The target is acyl carrier protein.

Target sequence: MDKDEVFNKIADLVADQFDVDRSKITGDLNFKNDLDADSIDFVEFVLDMEDTFNAEISDEDAEKLNTINEAVDFVMAHQK

Starting nanobody, numbered sequentially rather than by an antibody scheme: QVKLQESGGGLVQPGGSLRLSCASSVPLSDFLTLGWYRQAPGKQRELVAGILRYDRLDYADSVKGRFTISRDDAKNTVFLQMNSLTTEDTAVYYCNAYRSYEGRPYRYWGQGTQVTVSS

Predicted starting complex, target first:
């Protein structure tokens, strides 16, 4: 899966979960600052990422994912 | 069919305590997160306390040291112990649970229980 495909899938998850206009989602979007996501919201997002990409994302790794670009980079680095 | 039912709300004076309960129709181990949210009139619903993955606890800054979330798996019940209540704690309190079932996310809400802090 290439980087554009990964970005589009992550952006779709964010738009769906946080009810955000898909056209306004950029790689710089910050989960905490821009979406006002609480800790349960973020865990749900991480679990959706795990299902979408068939991956395991530890709490330690998840804590490093502050923006959509960082989530994309994580998926790109951990593809099987 | 998952059902969550809150109880224990009511009228209490400032400085008082209440204990909220949330009974689940299924074992609590079915859920990946459990939480208490609240919504005051004219405000957005906010997370008050949560039990996250690996039993990590999280609290809103406004309730740290005063509120305690806990669970009793034998009773399928989540609790919120609320101490040192102030009028700012007046809200409807909602129980929330999340699980992944057959690869799909499901989020469940109770009907809410009113907490009113007033002299």

All structures and outcomes here are computed predictions, not experimental measurements.

## Step 1: L52F

The nanobody's L52, in CDR2, rests against target S39 and I40. With the L52F mutation, predicted engagement with the target fades sharply. No reliable pose emerges, perhaps because a rigid ring cannot fit where leucine does. The starting design remains the incumbent, the best design so far, on which each step builds.

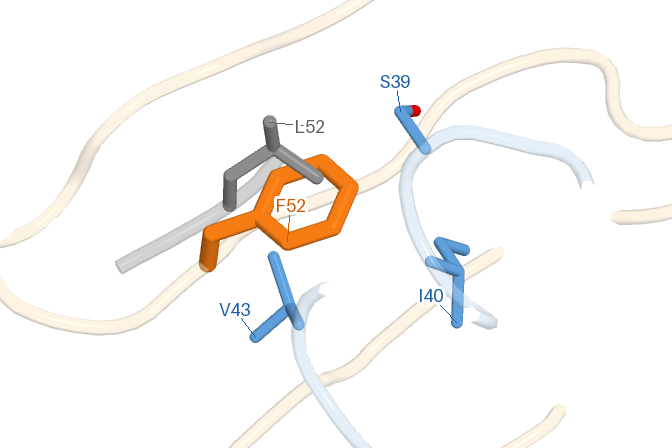
L52F beside target S39, I40 and V43, with the old side chain gray, the new one orange and target residues blue. Each close-up shows one of several predicted models, with close polar atoms joined by dashes; the text counts only contacts that most of the models share.

## Step 2: Y54K

Y54, also in CDR2, lies against target D59. Predicted binding for Y54K shows a loss relative to the incumbent, and the mutation is dropped. Although lysine could in principle pair with aspartate, it makes no lasting contact, and binder L52 loses target S39. The ring's packing seems more useful here than a flexible positive charge.

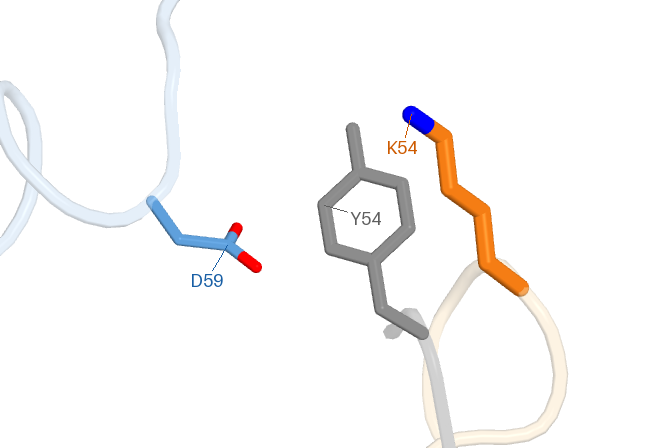
Y54K with target D59.

## Step 3: S100R

S100, in CDR3, has no consistent contact with the target. The S100R variant's modelled grip is tighter than before, and it becomes the incumbent. Arginine forms salt bridges with target D48 and D51 and packs against the latter. Its length probably brings a positive charge to helical acids that serine cannot reach.

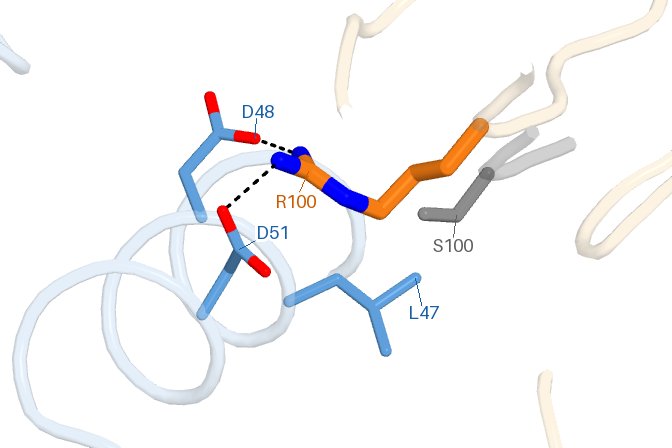
S100R with target L47, D48 and D51.

## Step 4: T33F

T33, in CDR1, sits against target I40 and V43. The predicted fit of T33F is far worse than the incumbent's, so threonine stays. The variant has no dependable pose. A hydrophobic patch might seem to invite phenylalanine, but there is probably room only for something small.

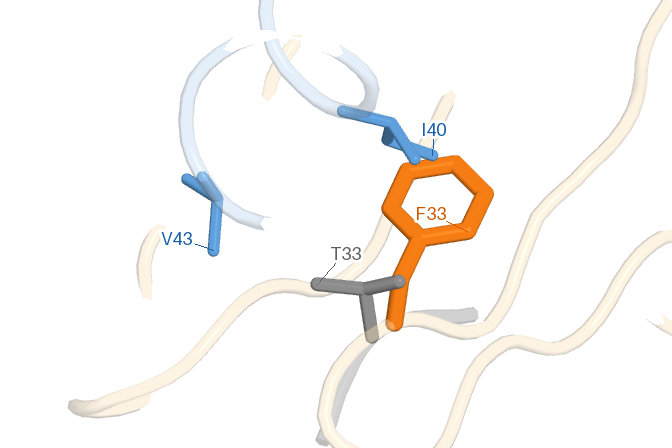
T33F near target I40 and V43, with the variant laid onto the earlier design's pose.

## Step 5: L32G/L52Y

L32, in CDR1, touches target L47, while the incumbent's L52 meets target S39, I40 and V43. Predicted engagement falls steeply for L32G/L52Y, and neither mutation is kept.

Glycine only grazes target L47, and tyrosine retains only V43. Binder T33 trades target V43 for E44, binder Y98 gains a hydrogen bond to target Q17, and binder Y37 and R53 lose packing. This suggests a displaced interface, though the pair alone cannot show which mutation is responsible.

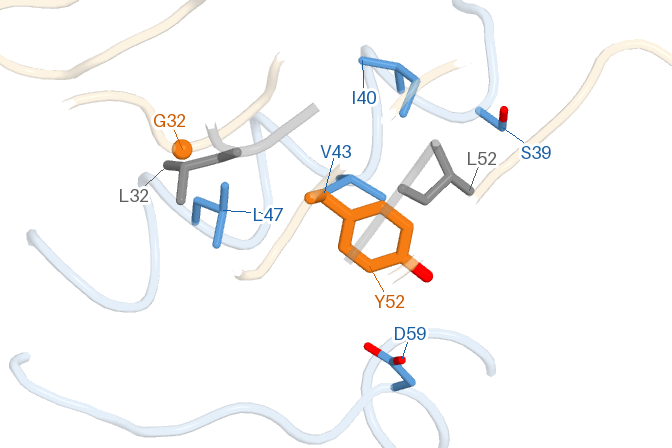
L32G/L52Y with target S39, I40, V43, L47 and D59.

## Step 6: L52Y

L52Y now comes alone, replacing the leucine that meets target S39, I40 and V43. The result is a large predicted loss in binding, and the incumbent stands.

Tyrosine again holds only V43, and binder T33 again shifts to target E44. Binder R53 and Y54 lose their packing on target V43 and D59, respectively. L52Y is thus damaging by itself. As with phenylalanine, the ring probably crowds a close-fitting site.

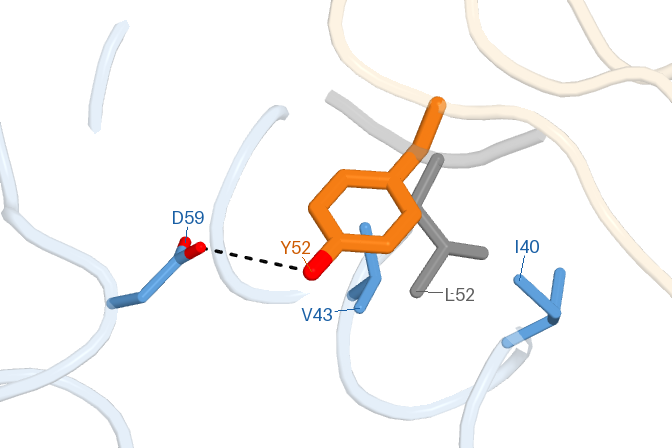
L52Y with target I40, V43 and D59, the old binder laid onto the new pose.

## Step 7: D58G

D58, in CDR2, touches target S39 and hydrogen-bonds to it. The D58G variant's expected grip is much looser than before, and it is discarded. No convincing pose is found. Glycine removes the carboxylate that can accept a hydrogen bond from serine, which may be an important anchor.

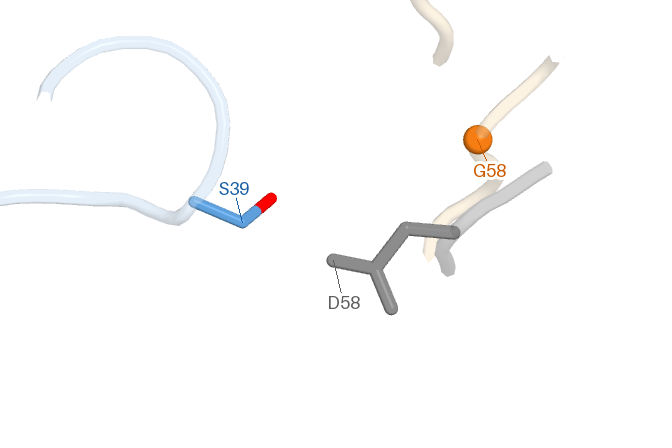
D58G with target S39.

## Step 8: D58Y/R100K

This step replaces both D58, the partner of target S39, and R100, which bridges to target D48 and D51. The computed fit of D58Y/R100K is far poorer than the incumbent's, and both mutations are dropped.

Tyrosine touches S39 without the hydrogen bond. Lysine keeps the D51 bridge and touches target L47 but loses D48, while binder R56 gains packing on target D59. Either lost polar interaction could contribute.

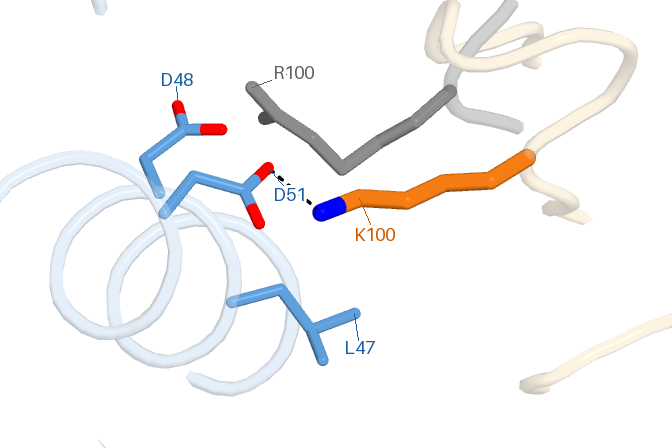
R100K with target L47, D48 and D51.

## Step 9: G50L/R100K

G50, in CDR2, only brushes target I40, and R100 pairs with target D48 and D51. With G50L/R100K, engagement likely weakens greatly, so the incumbent stays. The variant yields no trustworthy pose. Leucine may overfill the space beside I40, but the lysine is never tested alone and its share is unknown.

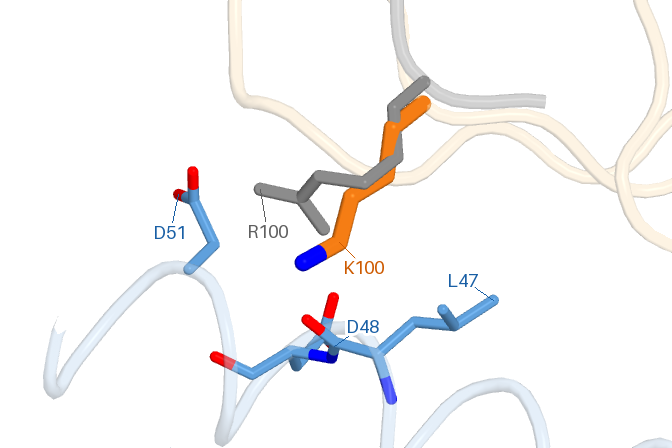
R100K near target L47, D48 and D51, with the variant laid onto the earlier design's pose.

## Step 10: L32D/Y101E

L32 leans on target L47, whereas Y101, in CDR3, has no stable target contact. Predicted binding for L32D/Y101E shows a gain over the incumbent, and both mutations are carried forward.

Aspartate still touches L47, and glutamate makes no steady contact. Binder R100 adds packing on target L47 and D48, while binder R107 loses packing on target E44. The contacts do not readily explain why adding acids helps against an acidic surface, and neither mutation can take sole credit.

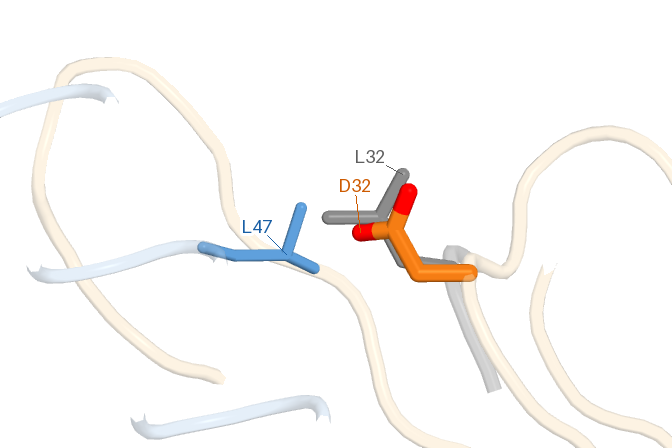
L32D with target L47.

## Step 11: L52Y/R56P

L52 contacts target S39, I40 and V43, while its CDR2 neighbor R56 now barely reaches target D59. The L52Y/R56P variant's predicted hold is far looser than before, and it is set aside. No credible pose results. Proline may distort the loop, but tyrosine at 52 already causes a large loss alone.

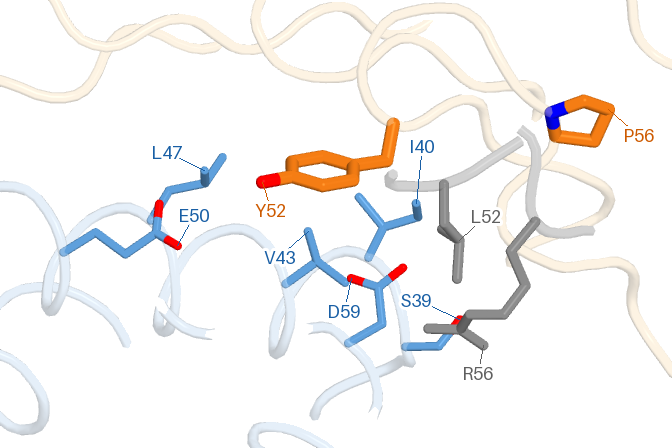
L52Y/R56P with target S39, I40, V43, L47, E50 and D59.

## Step 12: G103N

G103, in CDR3, just skims target D51. The modelled fit of G103N is about equal to that of the incumbent, which is retained. Asparagine packs against D51 but adds no hydrogen bond to it. An extra contact apparently need not bring any benefit.

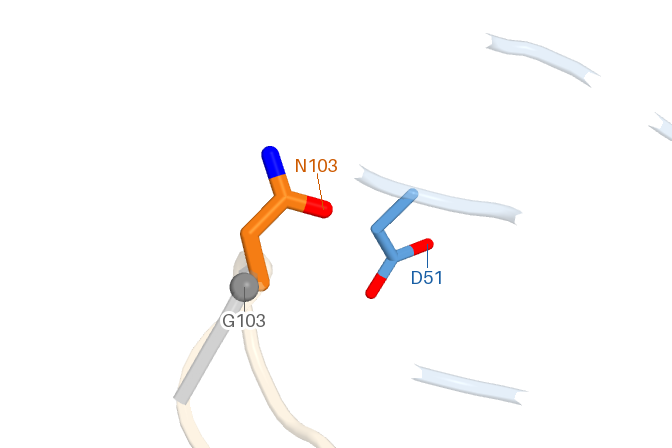
G103N with target D51.

## Step 13: L34F/Y54F

L34, in CDR1, has only glancing contact with target I40, and Y54 rests on target D59. Engagement likely remains steady for L34F/Y54F, and the pair is not adopted. Both phenylalanines reproduce the old contacts. Taken with Y54K, this suggests that the ring at 54 matters more than its hydroxyl.

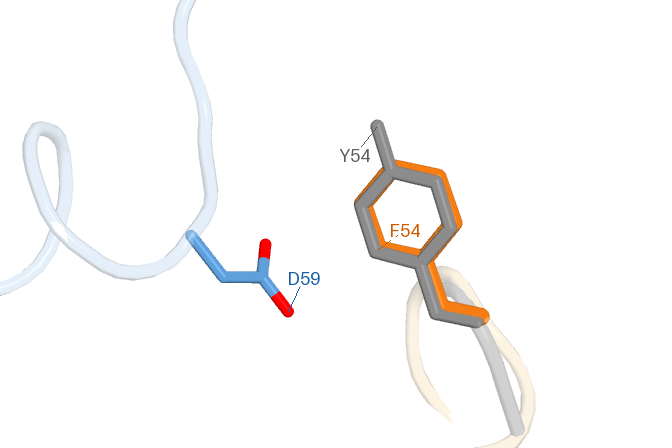
Y54F with target D59.

## Step 14: R100I

R100 lies along target L47, D48 and D51, forming salt bridges with both acids. For R100I, computed binding shows a heavy loss relative to the incumbent, so arginine stays. Isoleucine still packs on L47 and D48 but forms no salt bridge and misses D51. Hydrophobic contact seems a poor substitute for a long, charged side chain here.

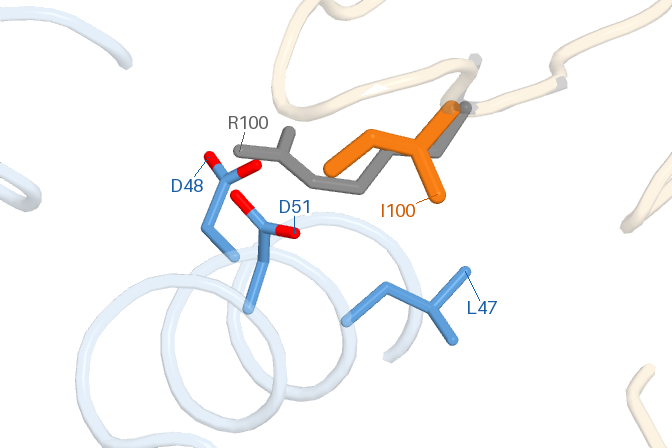
R100I with target L47, D48 and D51.

## Step 15: Y98M

Y98, in CDR3, lies over target E44 and L47. The Y98M variant's predicted grip is tighter than before, making it the new incumbent.

Methionine packs against target V43 and E44. Binder R100 gives up target D48 for a salt bridge with E50 and a hydrogen bond to the backbone of L47. Binder R104 takes over D48, and binder L52 loses target V43. The slimmer, flexible side chain may let CDR3 settle more favorably against the helix.

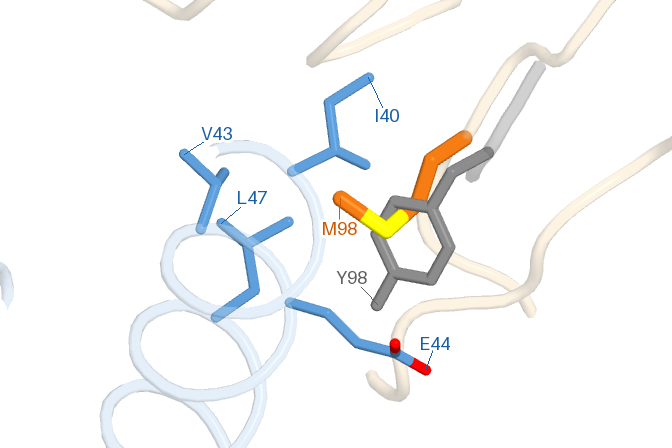
Y98M with target I40, V43, E44 and L47.

## Step 16: D32G/P105R

D32 touches target L47, and P105, in CDR3, sits against target E44, L47 and D48. The expected fit of D32G/P105R is worse than the incumbent's, and neither mutation is kept.

Glycine has no lasting contact. Arginine bridges to target D16 and D48 and hydrogen-bonds to Q17. However, binder M98 loses target V43, and binder R100 loses its bonds to target L47 and E50. New polar contacts apparently fail to offset these losses, which could stem from either mutation.

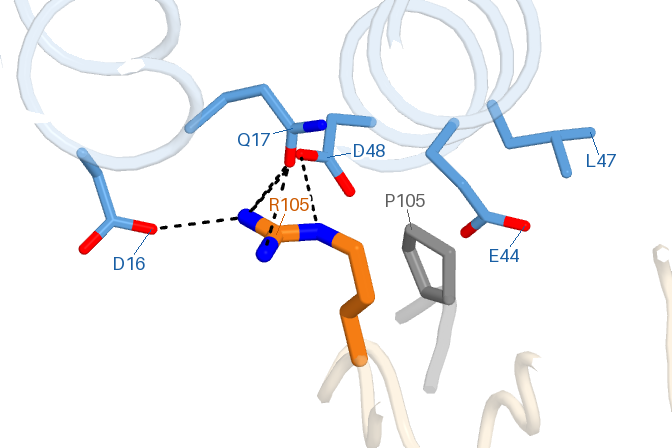
P105R with target D16, Q17, E44, L47 and D48.

## Step 17: D58P

D58 still hydrogen-bonds to target S39. With D58P, modelled engagement drops sharply, and the incumbent holds. No reliable pose is obtained. Proline may strain the backbone, but all three replacements at 58 lack the carboxylate, making that the simpler explanation.

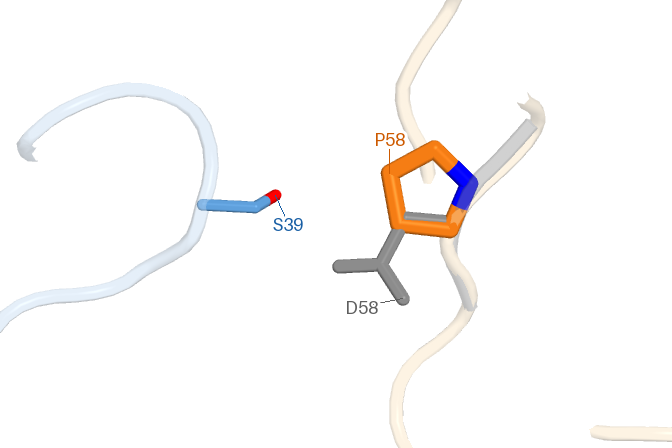
D58P near target S39, with the variant laid onto the earlier design's pose.

## Step 18: R107F

R107, in CDR3, packs against target I40 and D41 and forms salt bridges with D41 and E44. Predicted binding for R107F shows a loss relative to the incumbent, so arginine is retained.

Phenylalanine touches I40 and E44 but cannot pair with the acids, and binder R104 loses its bridge to target D48. New contacts from binder R56 to target E63 and binder M98 to target L47 seem not to compensate.

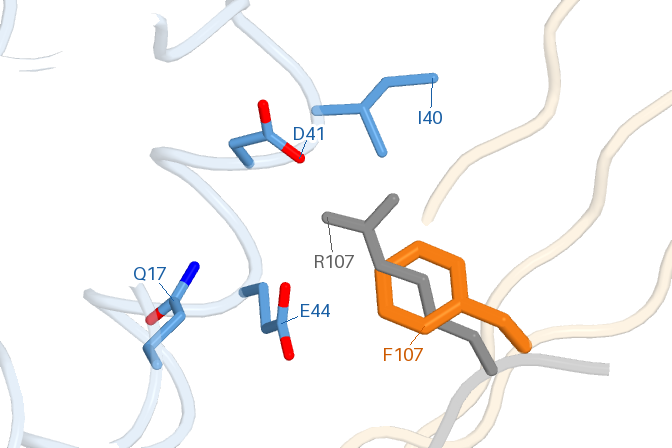
R107F with target Q17, I40, D41 and E44.

## What the target asks of a binder

The best design comes from step 15. It carries L32D/Y98M/S100R/Y101E, has a confidently modelled interface, and is predicted to bind far better than the start.

Final sequence: QVKLQESGGGLVQPGGSLRLSCASSVPLSDFDTLGWYRQAPGKQRELVAGILRYDRLDYADSVKGRFTISRDDAKNTVFLQMNSLTTEDTAVYYCNAMRREEGRPYRYWGQGTQVTVSS

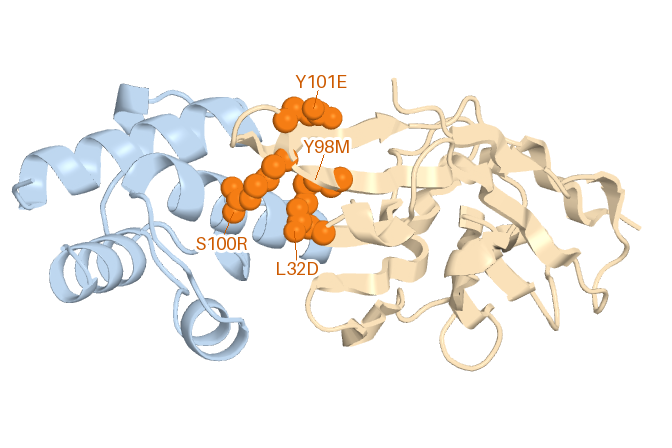
The final complex, with the target pale blue, the binder pale orange and side chains that differ from the start as orange spheres.

The predictions favor modest side chains against the target's hydrophobic I40, V43 and L47: threonine at binder position 33 and methionine at 98. Near target S39, they favor leucine at 52 and a hydrogen-bonding aspartate at 58. An aromatic ring at 54 suits target D59. Framework Y37 and L47 of the binder also meet target D38, though neither is varied.

For the surrounding acids, the predictions favor arginine. Binder R100 pairs with target E50, and R107 with D41 and E44. The untested R53 pairs with target E50 and D59, and the untested R104 with D48 and D51.

They disfavor aromatic rings at 33 and 52, removing the carboxylate at 58, and exchanging the arginines at 100 or 107 for hydrophobic residues. Positive charge is not favored everywhere, as Y54K shows: it appears to help where it reaches an acid while leaving the neighboring packing intact.